# Substitutions in a minibinder against a DUF3168 domain-containing protein from Eubacteriales

Target sequence: MQAIIDAVSSLVQTAYPDYDIYLEEIQEGFSRPSFSVVFIQETQTDKNQRFYARNIILYVIFNAALNANNNPDKAMQYTVYENIRELFSSGFFSVGDRKIKIRQITGGPKGKEIYLGFNLDTTESRPEPSGQAELAGSMQIQFDM

Starting binder: DDLDFENAVVEVEVEGKPTIVFDLKDTDISIKSFKNPQILAKNFIKEMKKNGYDPKKGDEIDVYVTAPTKSGKLLMYPFILDIIN

Folding the sequences together gives this model.
């Protein structure tokens, strides 16, 4: 989990290297402008004896600067939102040797902030595989690209 | 004893590169693809490209499809891809 959070935070920092990134939703005492990267939930689903699937929900929250009336700069919110969304537009990102699939990006304004919700998928081999796969046959395919 | 394609996982091994792992259900690969080796290979290449790999002539590509049966037996089907052009 921490590796996935770190990868997302690093990508955000490539676009906004001068903004602080918090690893939780912070209600007060934080700098603006800034980001929060928040782990929401994980679901693990067994696929078979060797593999399981992980589904991860993660938020990237942009904390825009507030004006004298304690309201966020909406133009800045929308600009940052689009830029962060574009960072993930390829539909995946790398964590070490793994590719993490981005199933869905959701988001919009909420309160004084703007949110991107990431629905992430990865399929992983069990560290101690308890099942032995029976070889069912093999095929060699010559393919002309 | 029918295969449970909902729970099938594909591993793609390319010499000198990290293994790609994905769920078969999350792809355009259908059970019909397994009846046509050329369609199957084309779809495996498509998934490799989605994962940032650029397969070419001479690459050593081994694909393993691991699937449970409805009775709970675990089967593995290797496919050796030989890109000739």
């Amino acid at each position: 989990m921490q590796a996935i959070i770190d990868a997302v935070s690093s990508l955000v920092q490539t676009a906004y290297p001068d903004y602080d990134i918090y690893l939780e939703e912070i209600q007060e005492g934080f700098s603006r402008p800034s980001f929060s990267v928040v782990f929401i939930q994980e679901t693990q689903t067994d696929k078979n004896q060797r593999f399981y699937a992980r589904n991860i929900i993660l938020y990237v929250i942009f904390n825009a600067a507030l004006n004298a009336n304690n309201n966020p700069d909406k133009a800045m919110q929308y600009t940052v939102y689009e830029n962060i969304r574009e960072l993930f537009s390829s539909g995946f990102f790398s964590v070490g040797d793994r590719k993490i699939k981005i199933r869905q990006i959701t988001g919009g304004p909420k309160g004084k902030e703007i949110y991107l919700g990431f629905n992430l998928d990865t399929t992983e081999s069990r560290p101690e595989p308890s099942g032995q796969a029976e070889l069912a046959g093999s095929m060699q395919i010559q393919f002309d690209m | 004893d029918d295969l449970d394609f909902e729970n099938a996982v594909v591993e793609v091994e390319v010499e000198g590169k990290p293994t790609i792992v994905f769920d078969l259900k999350d792809t355009d690969i259908s059970i019909k693809s397994f009846k046509n080796p050329q369609i199957l290979a084309k779809n495996f290449i498509k998934e490799m490209k989605k994962n940032g790999y650029d397969p070419k002539k001479g690459d050593e590509i081994d694909v393993y499809v691991t699937a449970p049966t409805k009775s709970g037996k675990l089967l593995m089907y290797p496919f050796i891809l030989d890109i000739i052009n």

All structures are predicted, and every binding outcome is computed from them rather than measured.

## Aspartate 26 to glutamate, proline 37 to alanine, leucine 74 to isoleucine

This variant is predicted to bind worse than the starting design, which remains the working design. Binder Pro37 originally rests against target Met139 and Ile141, Leu74 meets target Asn48, Gln49 and Ala133, and Asp26 only grazes target Lys101. Reshaping the nonpolar contacts may be costly, but no reliable pose emerges to show this.

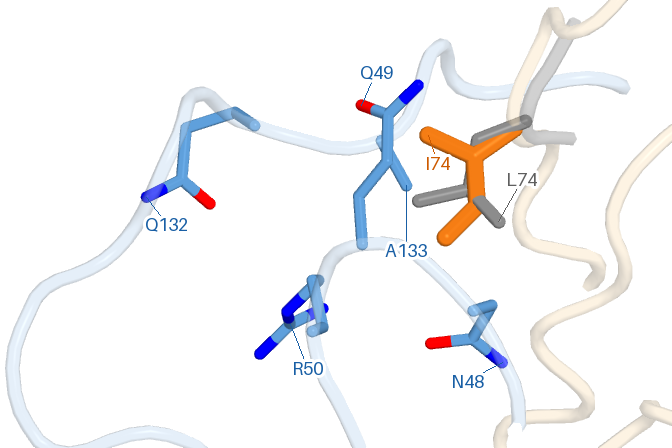
Leucine 74 to isoleucine near target Asn48, Gln49 and Ala133, with the old side chain gray, the new one orange and target residues blue. Only one of the repeated predictions is pictured each time, with dashes for its possible hydrogen bonds; the text follows the consensus of the predictions, so the two can differ.

## Alanine 41 to tyrosine, threonine 66 to asparagine, methionine 76 to lysine

Computed binding goes down sharply. In the working design, helical Ala41 sits against target Ile141 and Phe143, Thr66 touches target Phe51, and the Met76 backbone pairs with target Glu134 and Ala136. Tyrosine could crowd the helix contact, although the variant's placement is too uncertain to assign a cause.

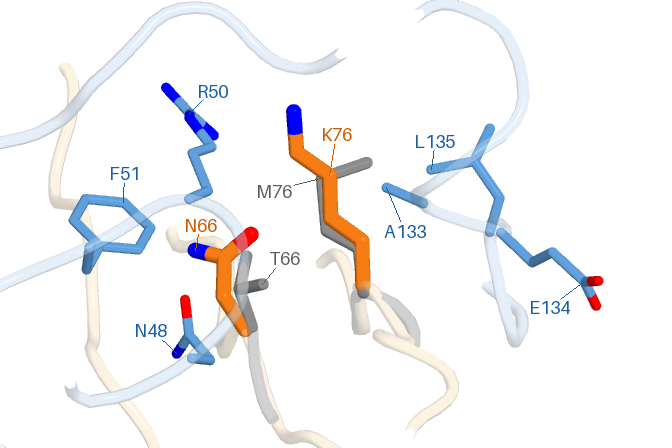
Methionine 76 to lysine and threonine 66 to asparagine, with target Phe51, Glu134 and Leu135.

## Aspartate 82 to glycine

The prediction is essentially unchanged, and Asp82 stays. Glycine loses the contact with target Gln142 but keeps the backbone hydrogen bonds to target Ile141 and Phe143. This strand position appears to work mainly through its backbone.

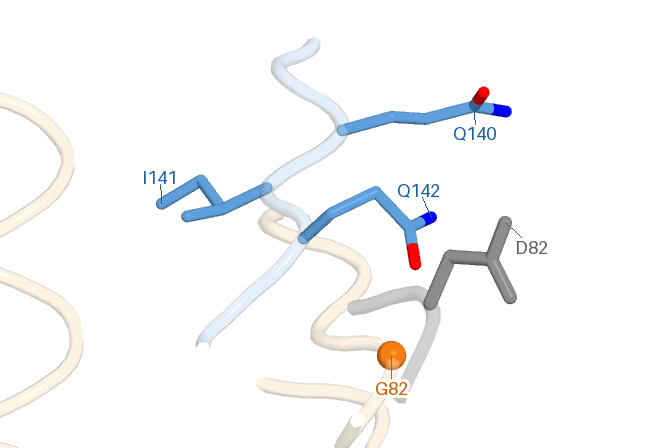
Aspartate 82 to glycine beside target Gln140, Ile141 and Gln142.

## Aspartate 23 to asparagine, leucine 74 to aspartate, leucine 75 to phenylalanine

The result is a large predicted loss, with no dependable pose. Asparagine lacks the charge for binder Asp23's salt bridge to target Lys47. Aspartate puts a charge where Leu74 meets target Ala133, and phenylalanine adds bulk where Leu75 meets target Glu134 and Ala136. Any of these could contribute.

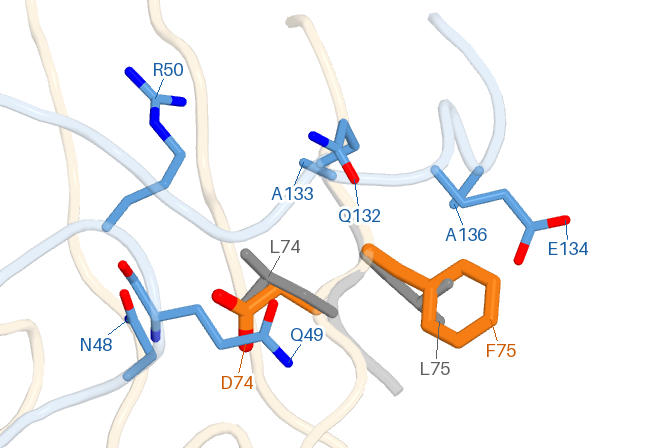
Leucine 74 to aspartate and leucine 75 to phenylalanine, overlaid on the earlier pose near target Gln49, Ala133 and Ala136.

## Asparagine 51 to phenylalanine

Computed binding goes up, and this variant becomes the working design. Binder Asn51, in the second helix, scarcely reaches target Lys99, whereas Phe51 makes a backbone hydrogen bond to it. That bond needs no aromatic ring, so the ring may help by settling the helix against nearby lysine side chains.

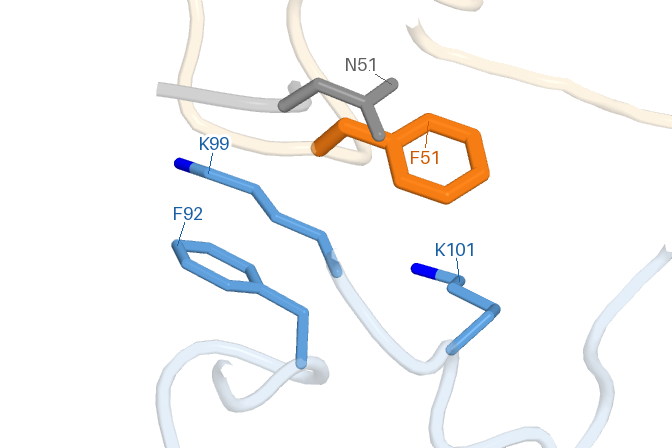
Asparagine 51 to phenylalanine near target Phe92, Lys99 and Lys101.

## Isoleucine 80 to leucine

The variant scores level with the working design and is set aside. Both isomers touch target Gln140 and pair through their backbone with target Met139 and Ile141, suggesting that branching matters little here.

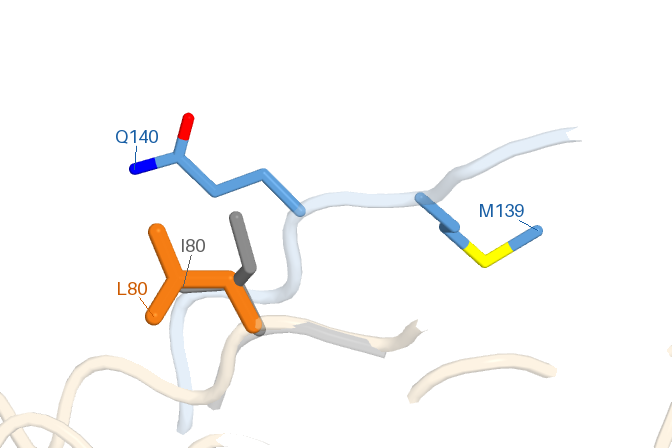
Isoleucine 80 to leucine beside target Met139 and Gln140.

## Aspartate 23 to valine, alanine 41 to isoleucine, phenylalanine 79 to valine

The predicted effect is negative. Binder Val23 touches target Lys47 and Thr123 but loses aspartate's salt bridge and hydrogen bond to them. Ile41 retains target Ile141 and Phe143, while Val79 keeps target Met139 and adds Ile141. The missing polar bonds are a plausible cause, though not an isolated one.

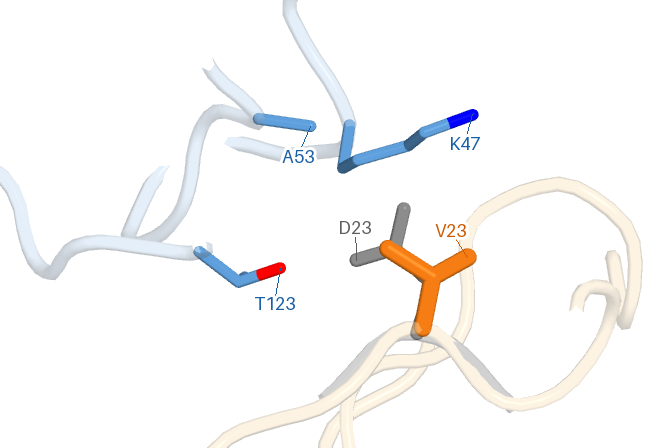
Aspartate 23 to valine near target Lys47, Ala53 and Thr123.

## Asparagine 7 to leucine, aspartate 23 to serine, leucine 74 to threonine

This variant scores far below the working design and cannot be placed reliably. Binder loop residue Asn7 normally touches target Lys47 and makes a backbone hydrogen bond to target Asn48. Serine removes the acid facing that lysine, and threonine offers less nonpolar surface than Leu74, so several contacts may suffer together.

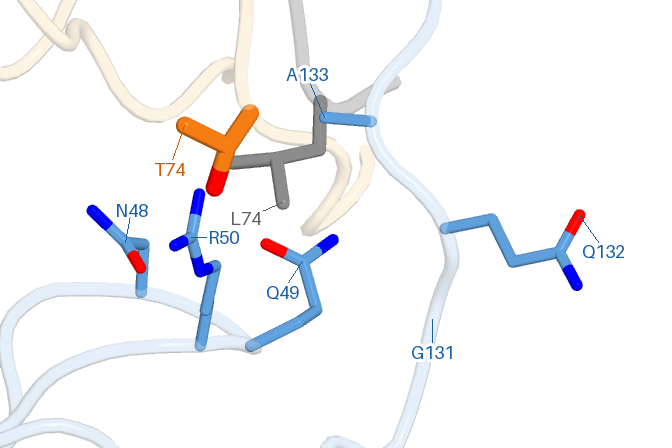
Leucine 74 to threonine, overlaid on the earlier pose near target Asn48, Gln49 and Ala133.

## Leucine 24 to valine, lysine 42 to arginine, proline 78 to histidine

These substitutions give a predicted gain, and all are carried forward. Binder His78 keeps proline's backbone pairing with target Met139 and adds hydrogen bonds to target Gly137 and Ser138. Proline has no backbone NH, so replacing it probably completes the strand pairing, although this is not tested alone. Arg42 touches target Phe143 as lysine did, and position 24 still lacks a steady target contact.

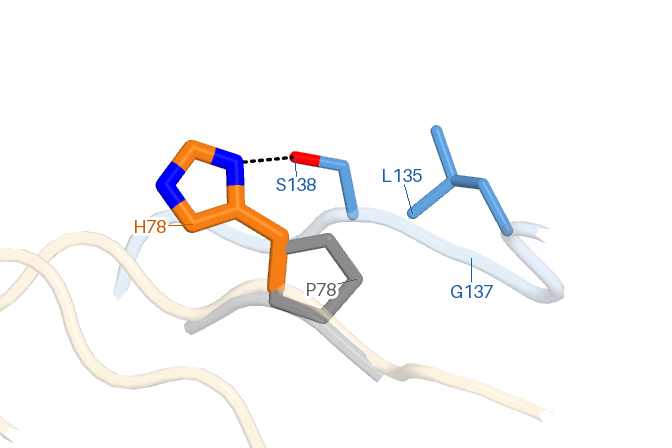
Proline 78 to histidine beside target Leu135, Gly137 and Ser138.

## Isoleucine 80 to leucine, with histidine 78 present

Computed binding holds steady, and Ile80 stays. Leucine again preserves the pairing with target Met139 and Ile141 and the contact with target Gln140.

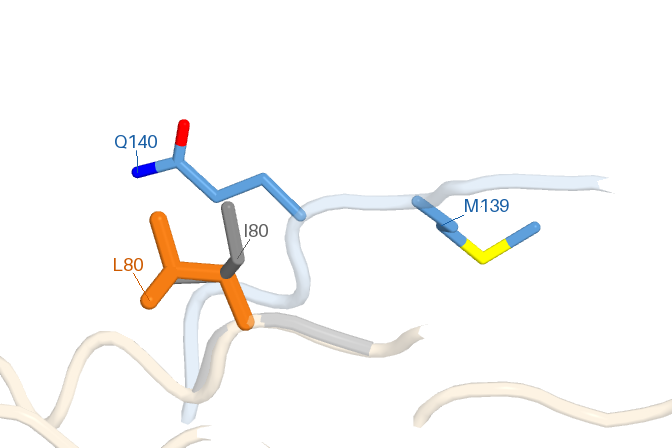
Isoleucine 80 to leucine with target Met139 and Gln140.

## Valine 9 to isoleucine, glutamine 38 to lysine, phenylalanine 51 to arginine

The variant is predicted to bind much worse. Binder Ile9 keeps valine's contacts with target Lys47, Phe51 and Thr123, but Lys38 loses glutamine's hydrogen bond to the target Gln142 backbone. Arg51 touches target Phe92 and bonds through its backbone to Lys99, giving up the ring's contacts with target Lys99 and Lys101. Binder Glu6 and Asn7 also release target Lys47 and Asn48, so the cost may be spread out.

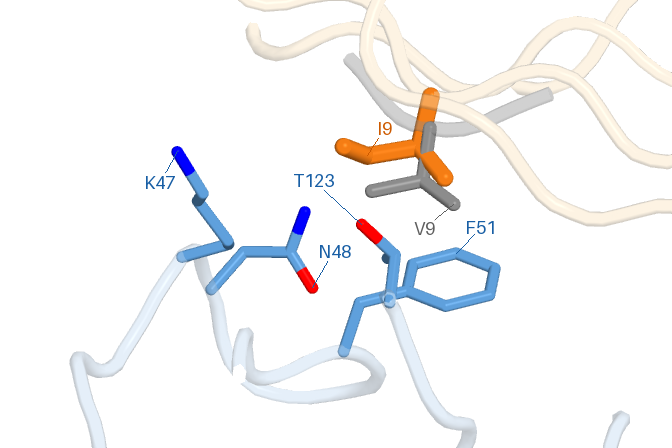
Valine 9 to isoleucine near target Lys47, Asn48, Phe51 and Thr123.

## Aspartate 82 to proline

The predicted effect is neutral, and the substitution is not kept. Proline loses the hydrogen bonds to target Gln140 and Ile141 but still pairs with target Phe143 and lies against Gln140 and Gln142. This end of the binder strand seems to tolerate incomplete pairing.

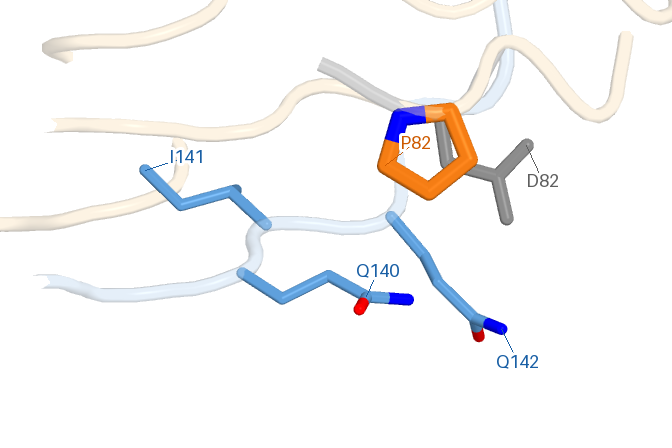
Aspartate 82 to proline beside target Gln140, Ile141 and Gln142.

## Isoleucine 45 to arginine

Computed binding falls steeply. Arginine still reaches target Phe143 and Met145, but it brings a charge to this nonpolar patch, which probably explains the penalty. Binder Glu6 and Asn7 also lose their contacts with target Lys47 and Asn48, suggesting a wider shift.

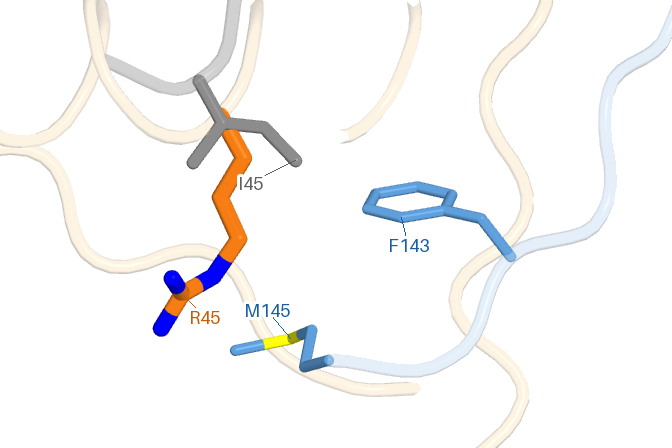
Isoleucine 45 to arginine against target Phe143 and Met145.

## Valine 21 to isoleucine, lysine 50 to serine, threonine 66 to isoleucine

The variant scores above the working design and replaces it. Binder Ile21 and Ile66 keep their predecessors' contacts with target Phe51 while offering more nonpolar surface. Lys50 only brushed target Gly91 and Phe92, whereas Ser50 hydrogen-bonds to target Lys101 and removes a positive charge near it. Either effect could contribute.

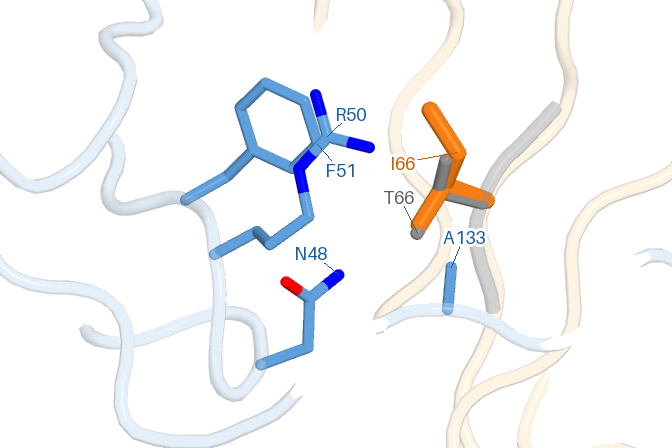
Threonine 66 to isoleucine near target Asn48, Arg50 and Phe51.

## Isoleucine 66 to threonine, lysine 73 to arginine, leucine 81 to isoleucine

There is no clear predicted change, and none is retained. Binder Thr66 still touches target Phe51. Arg73 turns lysine's marginal contact with target Glu134 into a salt bridge, while Ile81 loosens leucine's contact with target Ile141. These effects may cancel, but Ile66 does not appear essential.

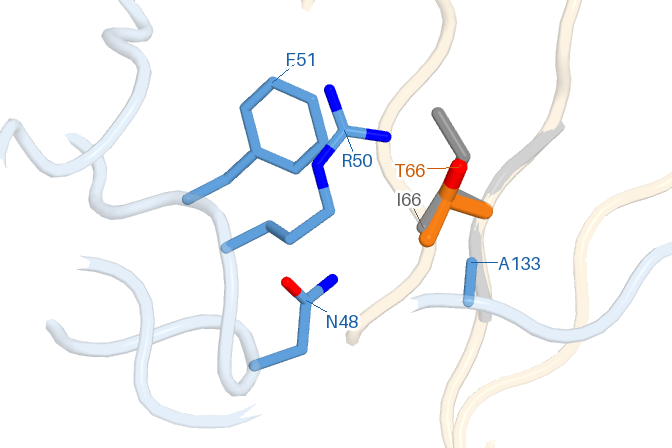
Isoleucine 66 to threonine near target Asn48, Arg50 and Phe51.

## Isoleucine 21 to valine, phenylalanine 51 to arginine, histidine 78 to leucine

The outcome is a predicted loss. Binder Val21 still meets target Phe51 and Thr123, and Leu78 preserves the pairing with target Gly137 and Met139. Arg51 loses contact with target Lys99 and places a like charge near target Lys101, a possible cause that is not isolated here.

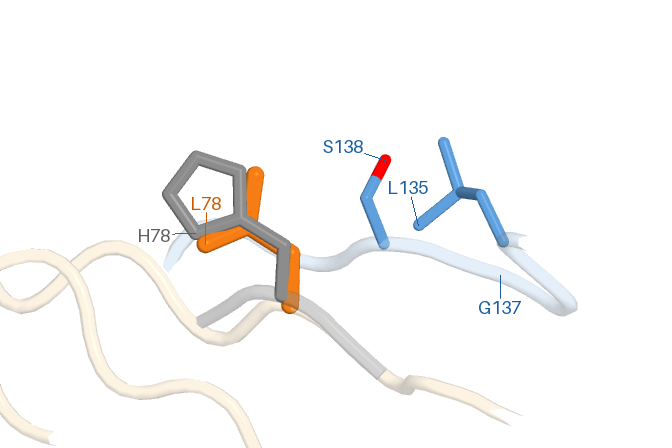
Histidine 78 to leucine beside target Leu135, Gly137 and Ser138.

## The resulting design and the target's preferences

The best design carries Ile21, Val24, Arg42, Ser50, Phe51, Ile66 and His78. It is predicted to bind far better than the starting design, with a confidently modelled interface.

Final binder: DDLDFENAVVEVEVEGKPTIIFDVKDTDISIKSFKNPQILARNFIKEMKSFGYDPKKGDEIDVYVIAPTKSGKLLMYHFILDIIN

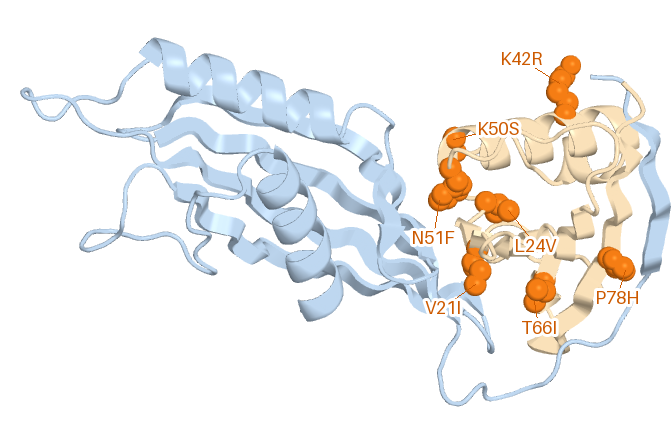
The final complex, with the target pale blue, the binder pale orange and side chains differing from the start as orange spheres.

The predictions favor a binder strand, residues 74 to 84, paired with the target backbone from Glu134 to Phe143. Position 78 appears to want a backbone NH rather than proline. Position 80 accepts isoleucine or leucine, and position 82 tolerates even glycine or proline.

They also favor nonpolar side chains at binder positions 37, 41 and 45 against target Met139, Ile141, Phe143 and Met145, and at 9 and 21 against target Phe51. Near target Lys99 and Lys101, binder Phe51 is supported by a single substitution and Ser50 only in combination.

The clearest thing to avoid is arginine at binder position 45. Variants that place arginine at 51, remove the Asp23 charge facing target Lys47, or replace Leu74 also consistently score lower, though always alongside other substitutions.